Interviewer: The target is the bacterial transcription termination/antitermination protein NusG: MSEKKWYALRVYSGKEALAKAHIEHEIKLQGIKDKVGHIIIPSENIIEMKDGKKRVKNRVFFPGYMIIEMVMDSQTKHIIENAPGVVSFVGPKNQPTPLRESEVKSILSKIEKSRETEVKGKVSVPFKVGDPIRVIDGPFNDFTGFVEEINEEKNKVKVNISIFGRPTPVELDFLQVELEK

The starting antibody Fv, numbered sequentially along each chain, is: VH: QVQLVQSGGGVVQPRRSLRLSCAASGFTFSSYNMHWVRQAPGKGLEWVAVIDFLFGEKYYADSVKGRFTVSRDNSKNTLYLQMNSLRAEDTSVYYCAREEIYYLDDGDYSLALDTWGQGTLVTVSS VL: QPVLTQPPSASGSPGQRVTISCSGSSSNIGSNSVNWYQQLPGTAPKLLIYSNNKRPSGVPDRFSGSKSGTSASLAISGLQSEDEAVYYCAAEDDDIAFSWVFGGGTKLTVL

Predicted structure:
Amino acid sequence: MSEKKWYALRVYSGKEALAKAHIEHEIKLQGIKDKVGHIIIPSENIIEMKDGKKRVKNRVFFPGYMIIEMVMDSQTKHIIENAPGVVSFVGPKNQPTPLRESEVKSILSKIEKSRETEVKGKVSVPFKVGDPIRVIDGPFNDFTGFVEEINEEKNKVKVNISIFGRPTPVELDFLQVELEK
Amino acid sequence: QVQLVQSGGGVVQPRRSLRLSCAASGFTFSSYNMHWVRQAPGKGLEWVAVIDFLFGEKYYADSVKGRFTVSRDNSKNTLYLQMNSLRAEDTSVYYCAREEIYYLDDGDYSLALDTWGQGTLVTVSS
Amino acid sequence: QPVLTQPPSASGSPGQRVTISCSGSSSNIGSNSVNWYQQLPGTAPKLLIYSNNKRPSGVPDRFSGSKSGTSASLAISGLQSEDEAVYYCAAEDDDIAFSWVFGGGTKLTVL
Repeated sequence: MSEKKWYALRVYSGKEALAKAHIEHEIKLQGIKDKVGHIIIPSENIIEMKDGKKRVKNRVFFPGYMIIEMVMDSQTKHIIENAPGVVSFVGPKNQPTPLRESEVKSILSKIEKSRETEVKGKVSVPFKVGDPIRVIDGPFNDFTGFVEEINEEKNKVKVNISIFGRPTPVELDFLQVELEK
Repeated sequence: QVQLVQSGGGVVQPRRSLRLSCAASGFTFSSYNMHWVRQAPGKGLEWVAVIDFLFGEKYYADSVKGRFTVSRDNSKNTLYLQMNSLRAEDTSVYYCAREEIYYLDDGDYSLALDTWGQGTLVTVSS
Repeated sequence: QPVLTQPPSASGSPGQRVTISCSGSSSNIGSNSVNWYQQLPGTAPKLLIYSNNKRPSGVPDRFSGSKSGTSASLAISGLQSEDEAVYYCAAEDDDIAFSWVFGGGTKLTVL
């Protein structure tokens, strides 16, 4: 048995999970589980604030690709590349190029770090400039206002809140505000 | 601000070659798939080619396969289209375009060409 | 020949609602999101609608999109003179991996 290596698969964009399920089914049906290791859709966890609660969501960051750990031979290549939803292996048609160890480590490390902390994940916000918001943490808790500016790089939002009837601009963390009804 | 500025067009004889350039600014060029789309005079849009950012994989419309080559130089933030063996039917305005990912609820996403260059006219004429 | 079918023209008076249709197949519109592009005279196309019915920042809410089965529709309410343009539908096609298929375009005239 040759050593398992990592390969990239091109699949239809937006259909990575379905393709993975089909590949897993074919691996079992064709009896090649001992030649296939992990099948990974490169994705990241993000933090979304909805209804005042943190939610962790998983988003694909390499559309139309997945990576597969496998022994590459004529049998395994045929079974995997003909699984429903798979377009091709990345690389030459007759001899797919294995991923370099450094590339694999980078992808796997990014996935693992994204899963370790919900607080440190990329924050996706449900609000836009001009939207009504309520402050849910900090010294301005329970004040209401409107979004003036969003800085996604710093996870900050500038809001105009009413303090004693006077519009007051303040800068808050994304996690300190929520969309007002 | 996100911009794509094109150059390299002109009038050329059949069976000759031409290289188009598309210079990118205002975004991390190396993190985006890039496309070429063309439009013959008075006609609609036709997709030509794509080069992905992750593996540099290249895909072409059948009408140009074997004659055109898409490439990128990430150090210069520039996309290229090398057009060889030009034919009269290749006469078009050529646009470069950036592919953007739009994430949706429930982890779904969609793709769109969100930013286009100004277009470069290529005329293949005897 | 364009893969997606659009009427070649449409017209309306200012303030009216106009609908532009786009017909495809199971391999494109039936399986993938539909985008719409606006091309003003002498300019590059501009993304108008993505993911069937969503607007990028800066597109007025009088533009709306929908999809049903293998067909899509762009609706423009409150028609304005600056809406005079050619409108293209587009989708990825599963039979032509990694490519976009476009409609032939609909030239909208504001009367």

Designer: Every structure and binding outcome here is a computed prediction, untested by experiment.

Interviewer: The first round puts glutamate in place of heavy-chain Tyr109 and threonine in place of light-chain Ser31. What happens?

Designer: Predicted affinity decreases sharply, and no reliable pose emerges. Tyr109 normally rests against the target's Gly14, Glu16, Val60 and Pro63, hydrogen-bonding to Glu16 and the Gly14 backbone. Glutamate would remove the ring and probably repel Glu16. Ser31, which makes a backbone hydrogen bond with target Lys15, may also matter.

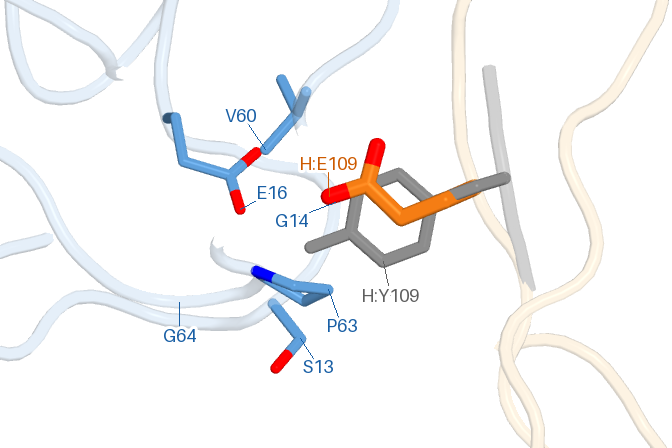
Glutamate in place of heavy-chain Tyr109, overlaid on the earlier pose near target Glu16 and Pro63, with the old side chain gray, the new orange and target residues blue. In every panel, a dashed line is a polar contact in that particular model; a bond that most other predictions lack is treated as absent in the text.

Interviewer: What about alanine in place of heavy-chain Asp105 and serine in place of its neighbor Asp106?

Designer: That is a poorer predicted binder. Alanine removes a negative charge near target Glu48 and makes a backbone hydrogen bond with Lys57, which position 106 only grazes either way. Light-chain Ser31 loses its bond to target Lys15. Easing the repulsion apparently isn't enough.

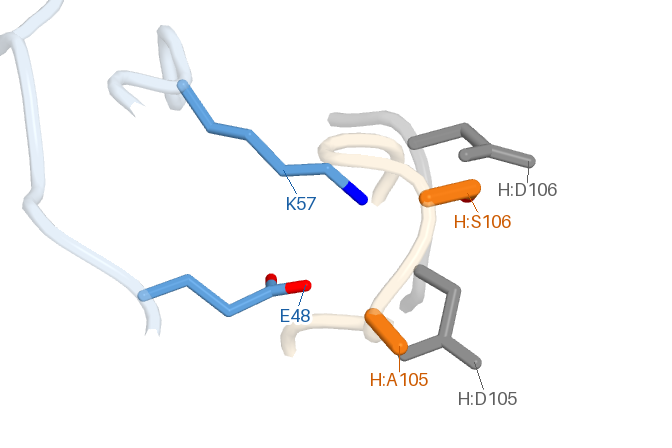
Alanine and serine in place of heavy-chain Asp105 and Asp106, with target Glu48 and Lys57.

Interviewer: And valine in place of heavy-chain Asp52, with histidine in place of heavy-chain Tyr59?

Designer: Predicted affinity holds about level, so the starting design stays. Valine gives up a hydrogen bond to target Tyr65 but lies against it and Phe62, while histidine leans more on Arg10. Heavy-chain Glu57 gains a bond to Tyr65, and light-chain Asn32 loses one to Lys15. These exchanges may cancel.

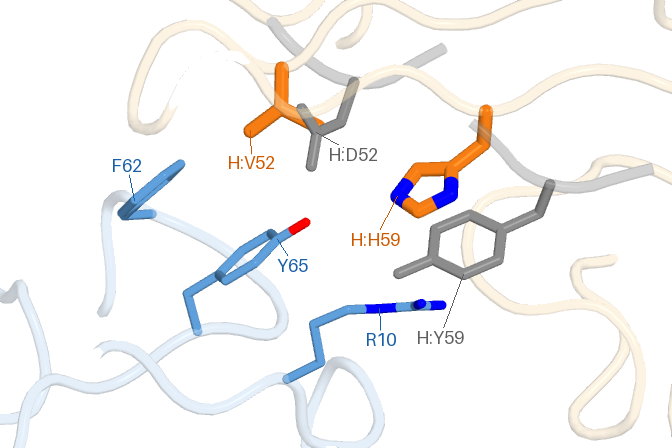
Valine and histidine in place of heavy-chain Asp52 and Tyr59, with target Arg10, Phe62 and Tyr65.

Interviewer: Next, phenylalanine in place of heavy-chain Tyr103 and lysine in place of heavy-chain Gly107?

Designer: The modelled interface deteriorates badly, leaving no trustworthy pose. Tyr103 lies against target Arg59 and hydrogen-bonds to the Val60 backbone, while Gly107 just brushes Asn58. Losing the hydroxyl could be responsible, as could stiffening the CDR-H3 loop by replacing glycine.

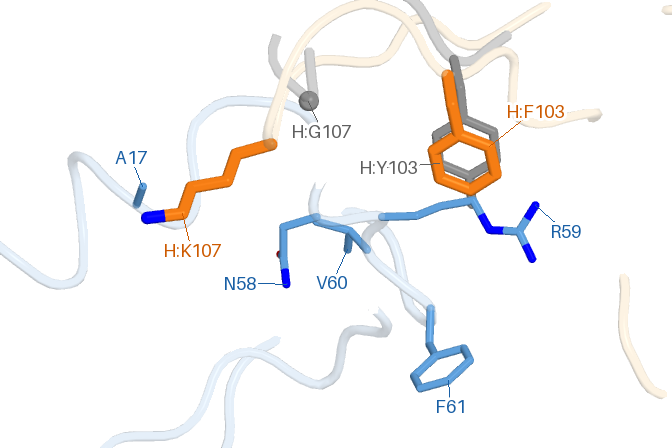
Phenylalanine and lysine in place of heavy-chain Tyr103 and Gly107, with target Asn58, Arg59 and Val60.

Interviewer: In the light chain, how about leucine in place of Glu92 and proline in place of Ala97?

Designer: Predicted affinity increases, and this becomes the running best. Proline meets target Val87, where alanine had no lasting contact, and leucine skims Ser13 as glutamate did. Added nonpolar contact or a steadier CDR-L3 loop might help, but neither mutation can take the credit alone.

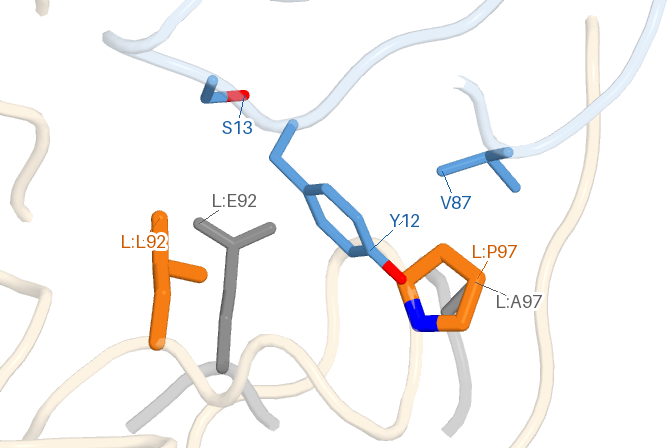
Leucine and proline in place of light-chain Glu92 and Ala97, with target Ser13 and Val87.

Interviewer: From there, serine in place of heavy-chain Asp105 and arginine in place of light-chain Leu92?

Designer: The modelled interface deteriorates. In the running best, Asp105 forms salt bridges with target Lys50 and Lys57, despite nearby Glu48. Serine keeps only the backbone bond to Lys57, and arginine loses the faint touch on Ser13. The acid seems worth its repulsion.

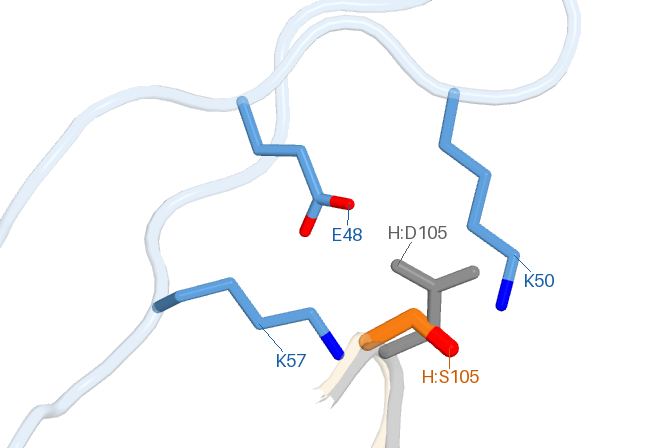
Serine in place of heavy-chain Asp105, with target Glu48, Lys50 and Lys57.

Interviewer: What follows from arginine in place of heavy-chain Tyr109 and histidine in place of heavy-chain Leu111?

Designer: A much poorer predicted binder, with no dependable pose. Arginine could in principle pair with target Glu16, but both original residues rest on Pro63. More polar replacements probably suit that nonpolar surface badly.

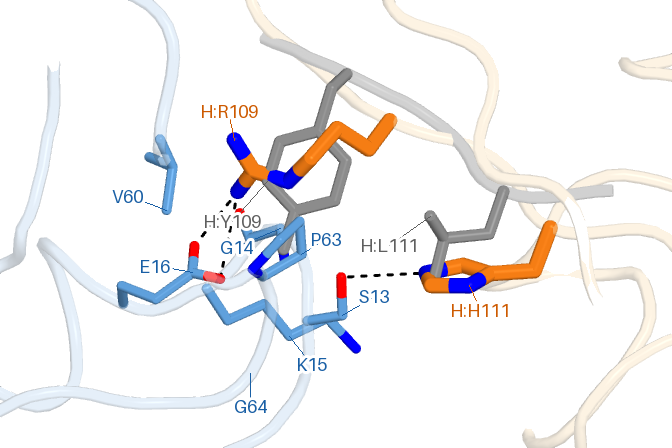
Arginine and histidine in place of heavy-chain Tyr109 and Leu111, with target Glu16, Val60 and Pro63.

Interviewer: And leucine in place of heavy-chain Phe53, with tryptophan in place of light-chain Phe98?

Designer: Predicted affinity decreases. Leucine still touches target Phe62, and tryptophan keeps the Arg10 contact while reaching Tyr65 too. The contacts don't explain the decline.

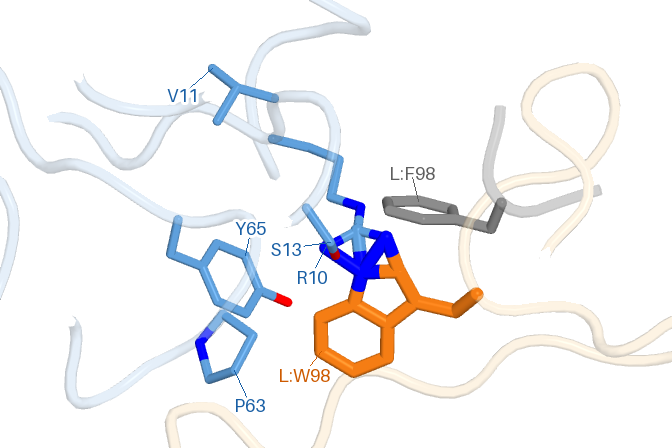
Tryptophan in place of light-chain Phe98, with target Arg10 and Tyr65.

Interviewer: Suppose arginine in place of heavy-chain Tyr109 comes with alanine in place of heavy-chain Leu111?

Designer: The modelled interface deteriorates severely, and the pose is uncertain. Alanine offers target Pro63 little to rest against. With either a small or a bulky residue at 111, the outcome is similar, which casts suspicion on the arginine, though leucine is missing both times.

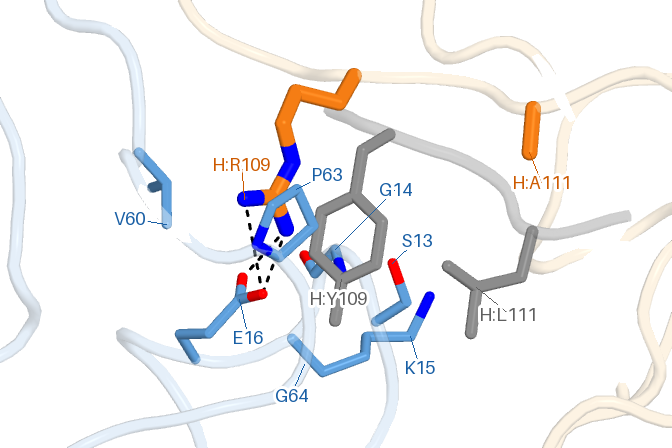
Arginine and alanine in place of heavy-chain Tyr109 and Leu111, with target Gly14, Glu16 and Pro63.

Interviewer: What about glutamate in place of heavy-chain Leu54 and phenylalanine in place of heavy-chain Asp105?

Designer: Predicted affinity decreases steeply, without a credible pose. Leu54 sits against target Phe62 and Tyr65, where a charge would likely be unwelcome. Phenylalanine cannot make aspartate's salt bridges to Lys50 and Lys57. Either change could be costly.

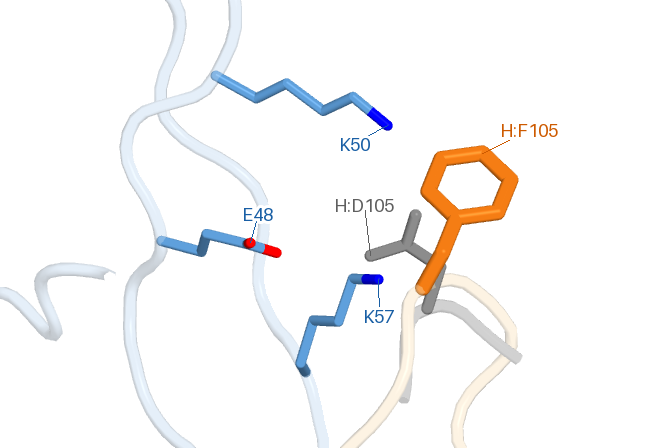
Phenylalanine in place of heavy-chain Asp105, overlaid on the earlier pose, with target Glu48, Lys50 and Lys57.

Interviewer: How does tryptophan in place of heavy-chain Phe53 fare alongside tyrosine in place of light-chain Phe98?

Designer: It makes a far poorer predicted binder. Tryptophan keeps the contact with target Phe62, and tyrosine adds a hydrogen bond to Arg10 and touches Val87. But in the heavy chain, Asp105 loses target Lys50, Leu111 leaves Pro63, and Tyr109 trades Val60 for Ser13. The larger side chains may be unseating CDR-H3.

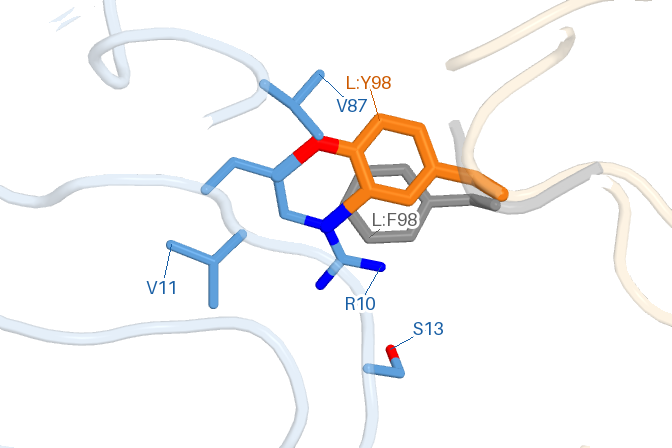
Tyrosine in place of light-chain Phe98, with target Arg10 and Val87.

Interviewer: Next, threonine in place of heavy-chain Asp52 and glutamine in place of heavy-chain Phe53?

Designer: The modelled interface improves, giving a new running best. Threonine preserves the hydrogen bond and contact with target Tyr65, and glutamine still lies against Phe62. Heavy-chain Glu57 now hydrogen-bonds to Tyr65 and light-chain Phe98 reaches it, although light-chain Asp94 loses its backbone bond to Tyr12. A closer fit around Tyr65 may explain the pair's gain.

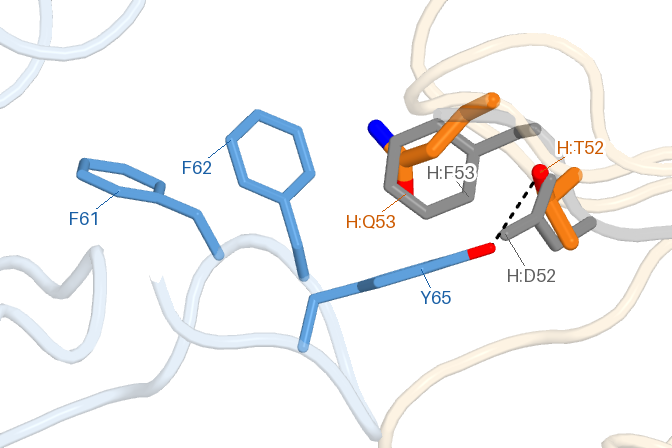
Threonine and glutamine in place of heavy-chain Asp52 and Phe53, with target Phe62 and Tyr65.

Interviewer: On that design, arginine in place of heavy-chain Glu99 and alanine in place of heavy-chain Ser110?

Designer: Predicted affinity is essentially unchanged, and neither is carried forward. Neither original residue holds a lasting target contact. Arginine only grazes Pro63 and alanine stays clear, which may explain why even a charge reversal is tolerated.

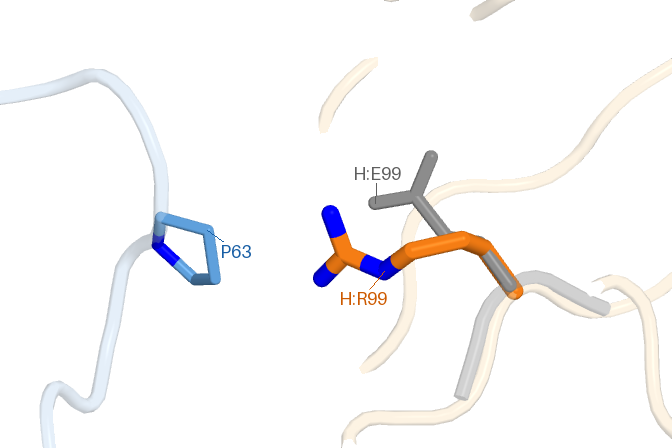
Arginine in place of heavy-chain Glu99, with target Pro63.

Interviewer: And histidine in place of heavy-chain Glu57, with arginine in place of heavy-chain Tyr109?

Designer: This is a much poorer predicted binder, with no convincing pose. Glu57 has a salt bridge to target Arg10, which histidine cannot reproduce, plus contacts with Tyr65 and Val90. Leu111 is intact this time, pointing further to Tyr109, though it is never replaced alone.

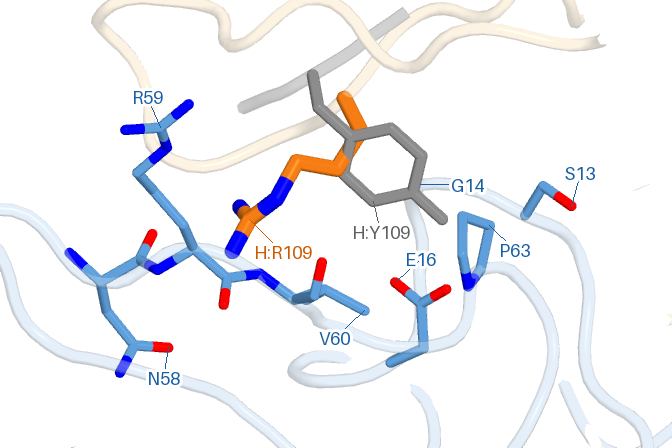
Arginine in place of heavy-chain Tyr109, overlaid on the earlier pose, with target Glu16, Val60 and Pro63.

Interviewer: What about aspartate in place of heavy-chain Ser31 and threonine in place of light-chain Trp100?

Designer: The modelled interface is about as good as before, so the running best stands. Neither original residue engages the target steadily. Aspartate merely brushes target Lys110 and threonine adds no lasting contact, so both positions appear peripheral.

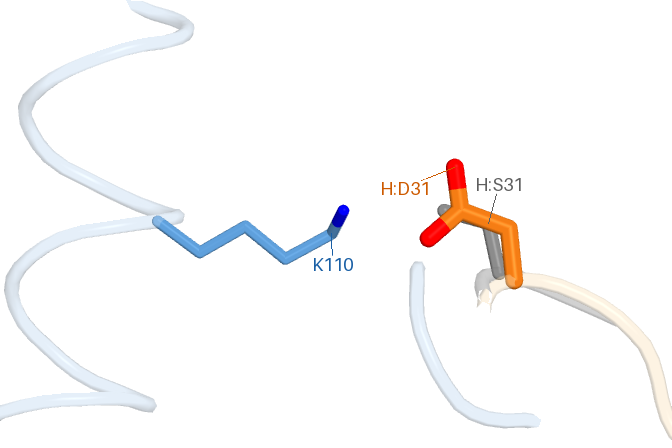
Aspartate in place of heavy-chain Ser31, with target Lys110.

Interviewer: Which design comes out best overall?

Designer: The one with heavy-chain Thr52 and Gln53 and light-chain Leu92 and Pro97. It is a better predicted binder than the start, with moderate confidence in its interface: VH: QVQLVQSGGGVVQPRRSLRLSCAASGFTFSSYNMHWVRQAPGKGLEWVAVITQLFGEKYYADSVKGRFTVSRDNSKNTLYLQMNSLRAEDTSVYYCAREEIYYLDDGDYSLALDTWGQGTLVTVSS VL: QPVLTQPPSASGSPGQRVTISCSGSSSNIGSNSVNWYQQLPGTAPKLLIYSNNKRPSGVPDRFSGSKSGTSASLAISGLQSEDEAVYYCAALDDDIPFSWVFGGGTKLTVL

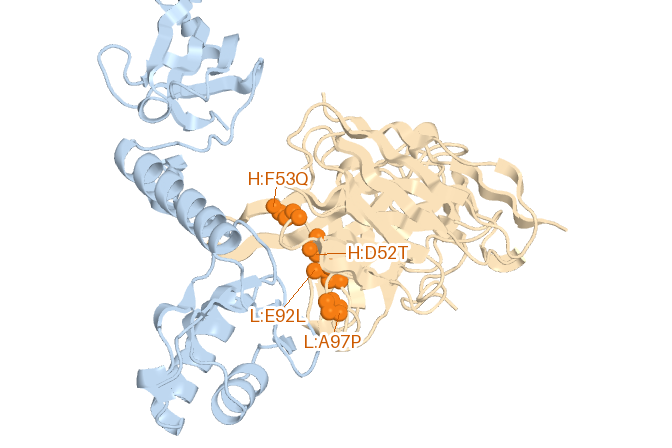
The final complex, with the target pale blue, the binder pale orange and side chains that differ from the start as orange spheres.

Interviewer: So what does this target want from a binder?

Designer: The predictions favor an intact heavy-chain CDR-H3: Tyr109 beside target Gly14 and Glu16, nonpolar Ile101 and Leu111 on Pro63, Tyr103 at Arg59 and Val60, and acidic Asp105 between Lys50 and Lys57.

Around target Phe62 and Tyr65, they favor heavy-chain Thr52 with Gln53, beside nonpolar Leu54 and Phe55, the latter also reaching Ala8, Val90 and Leu99. Target Arg10 is met by acidic heavy-chain Glu57 and aromatic light-chain Phe98, with the light-chain Leu92 and Pro97 pair preferred in CDR-L3.

They disfavor designs that put a charge at heavy-chain 54 or 109, remove the acid at heavy-chain 105, pair heavy-chain Phe103 with Lys107, or enlarge light-chain Phe98. Since every round combines mutations, each single-position preference remains an inference.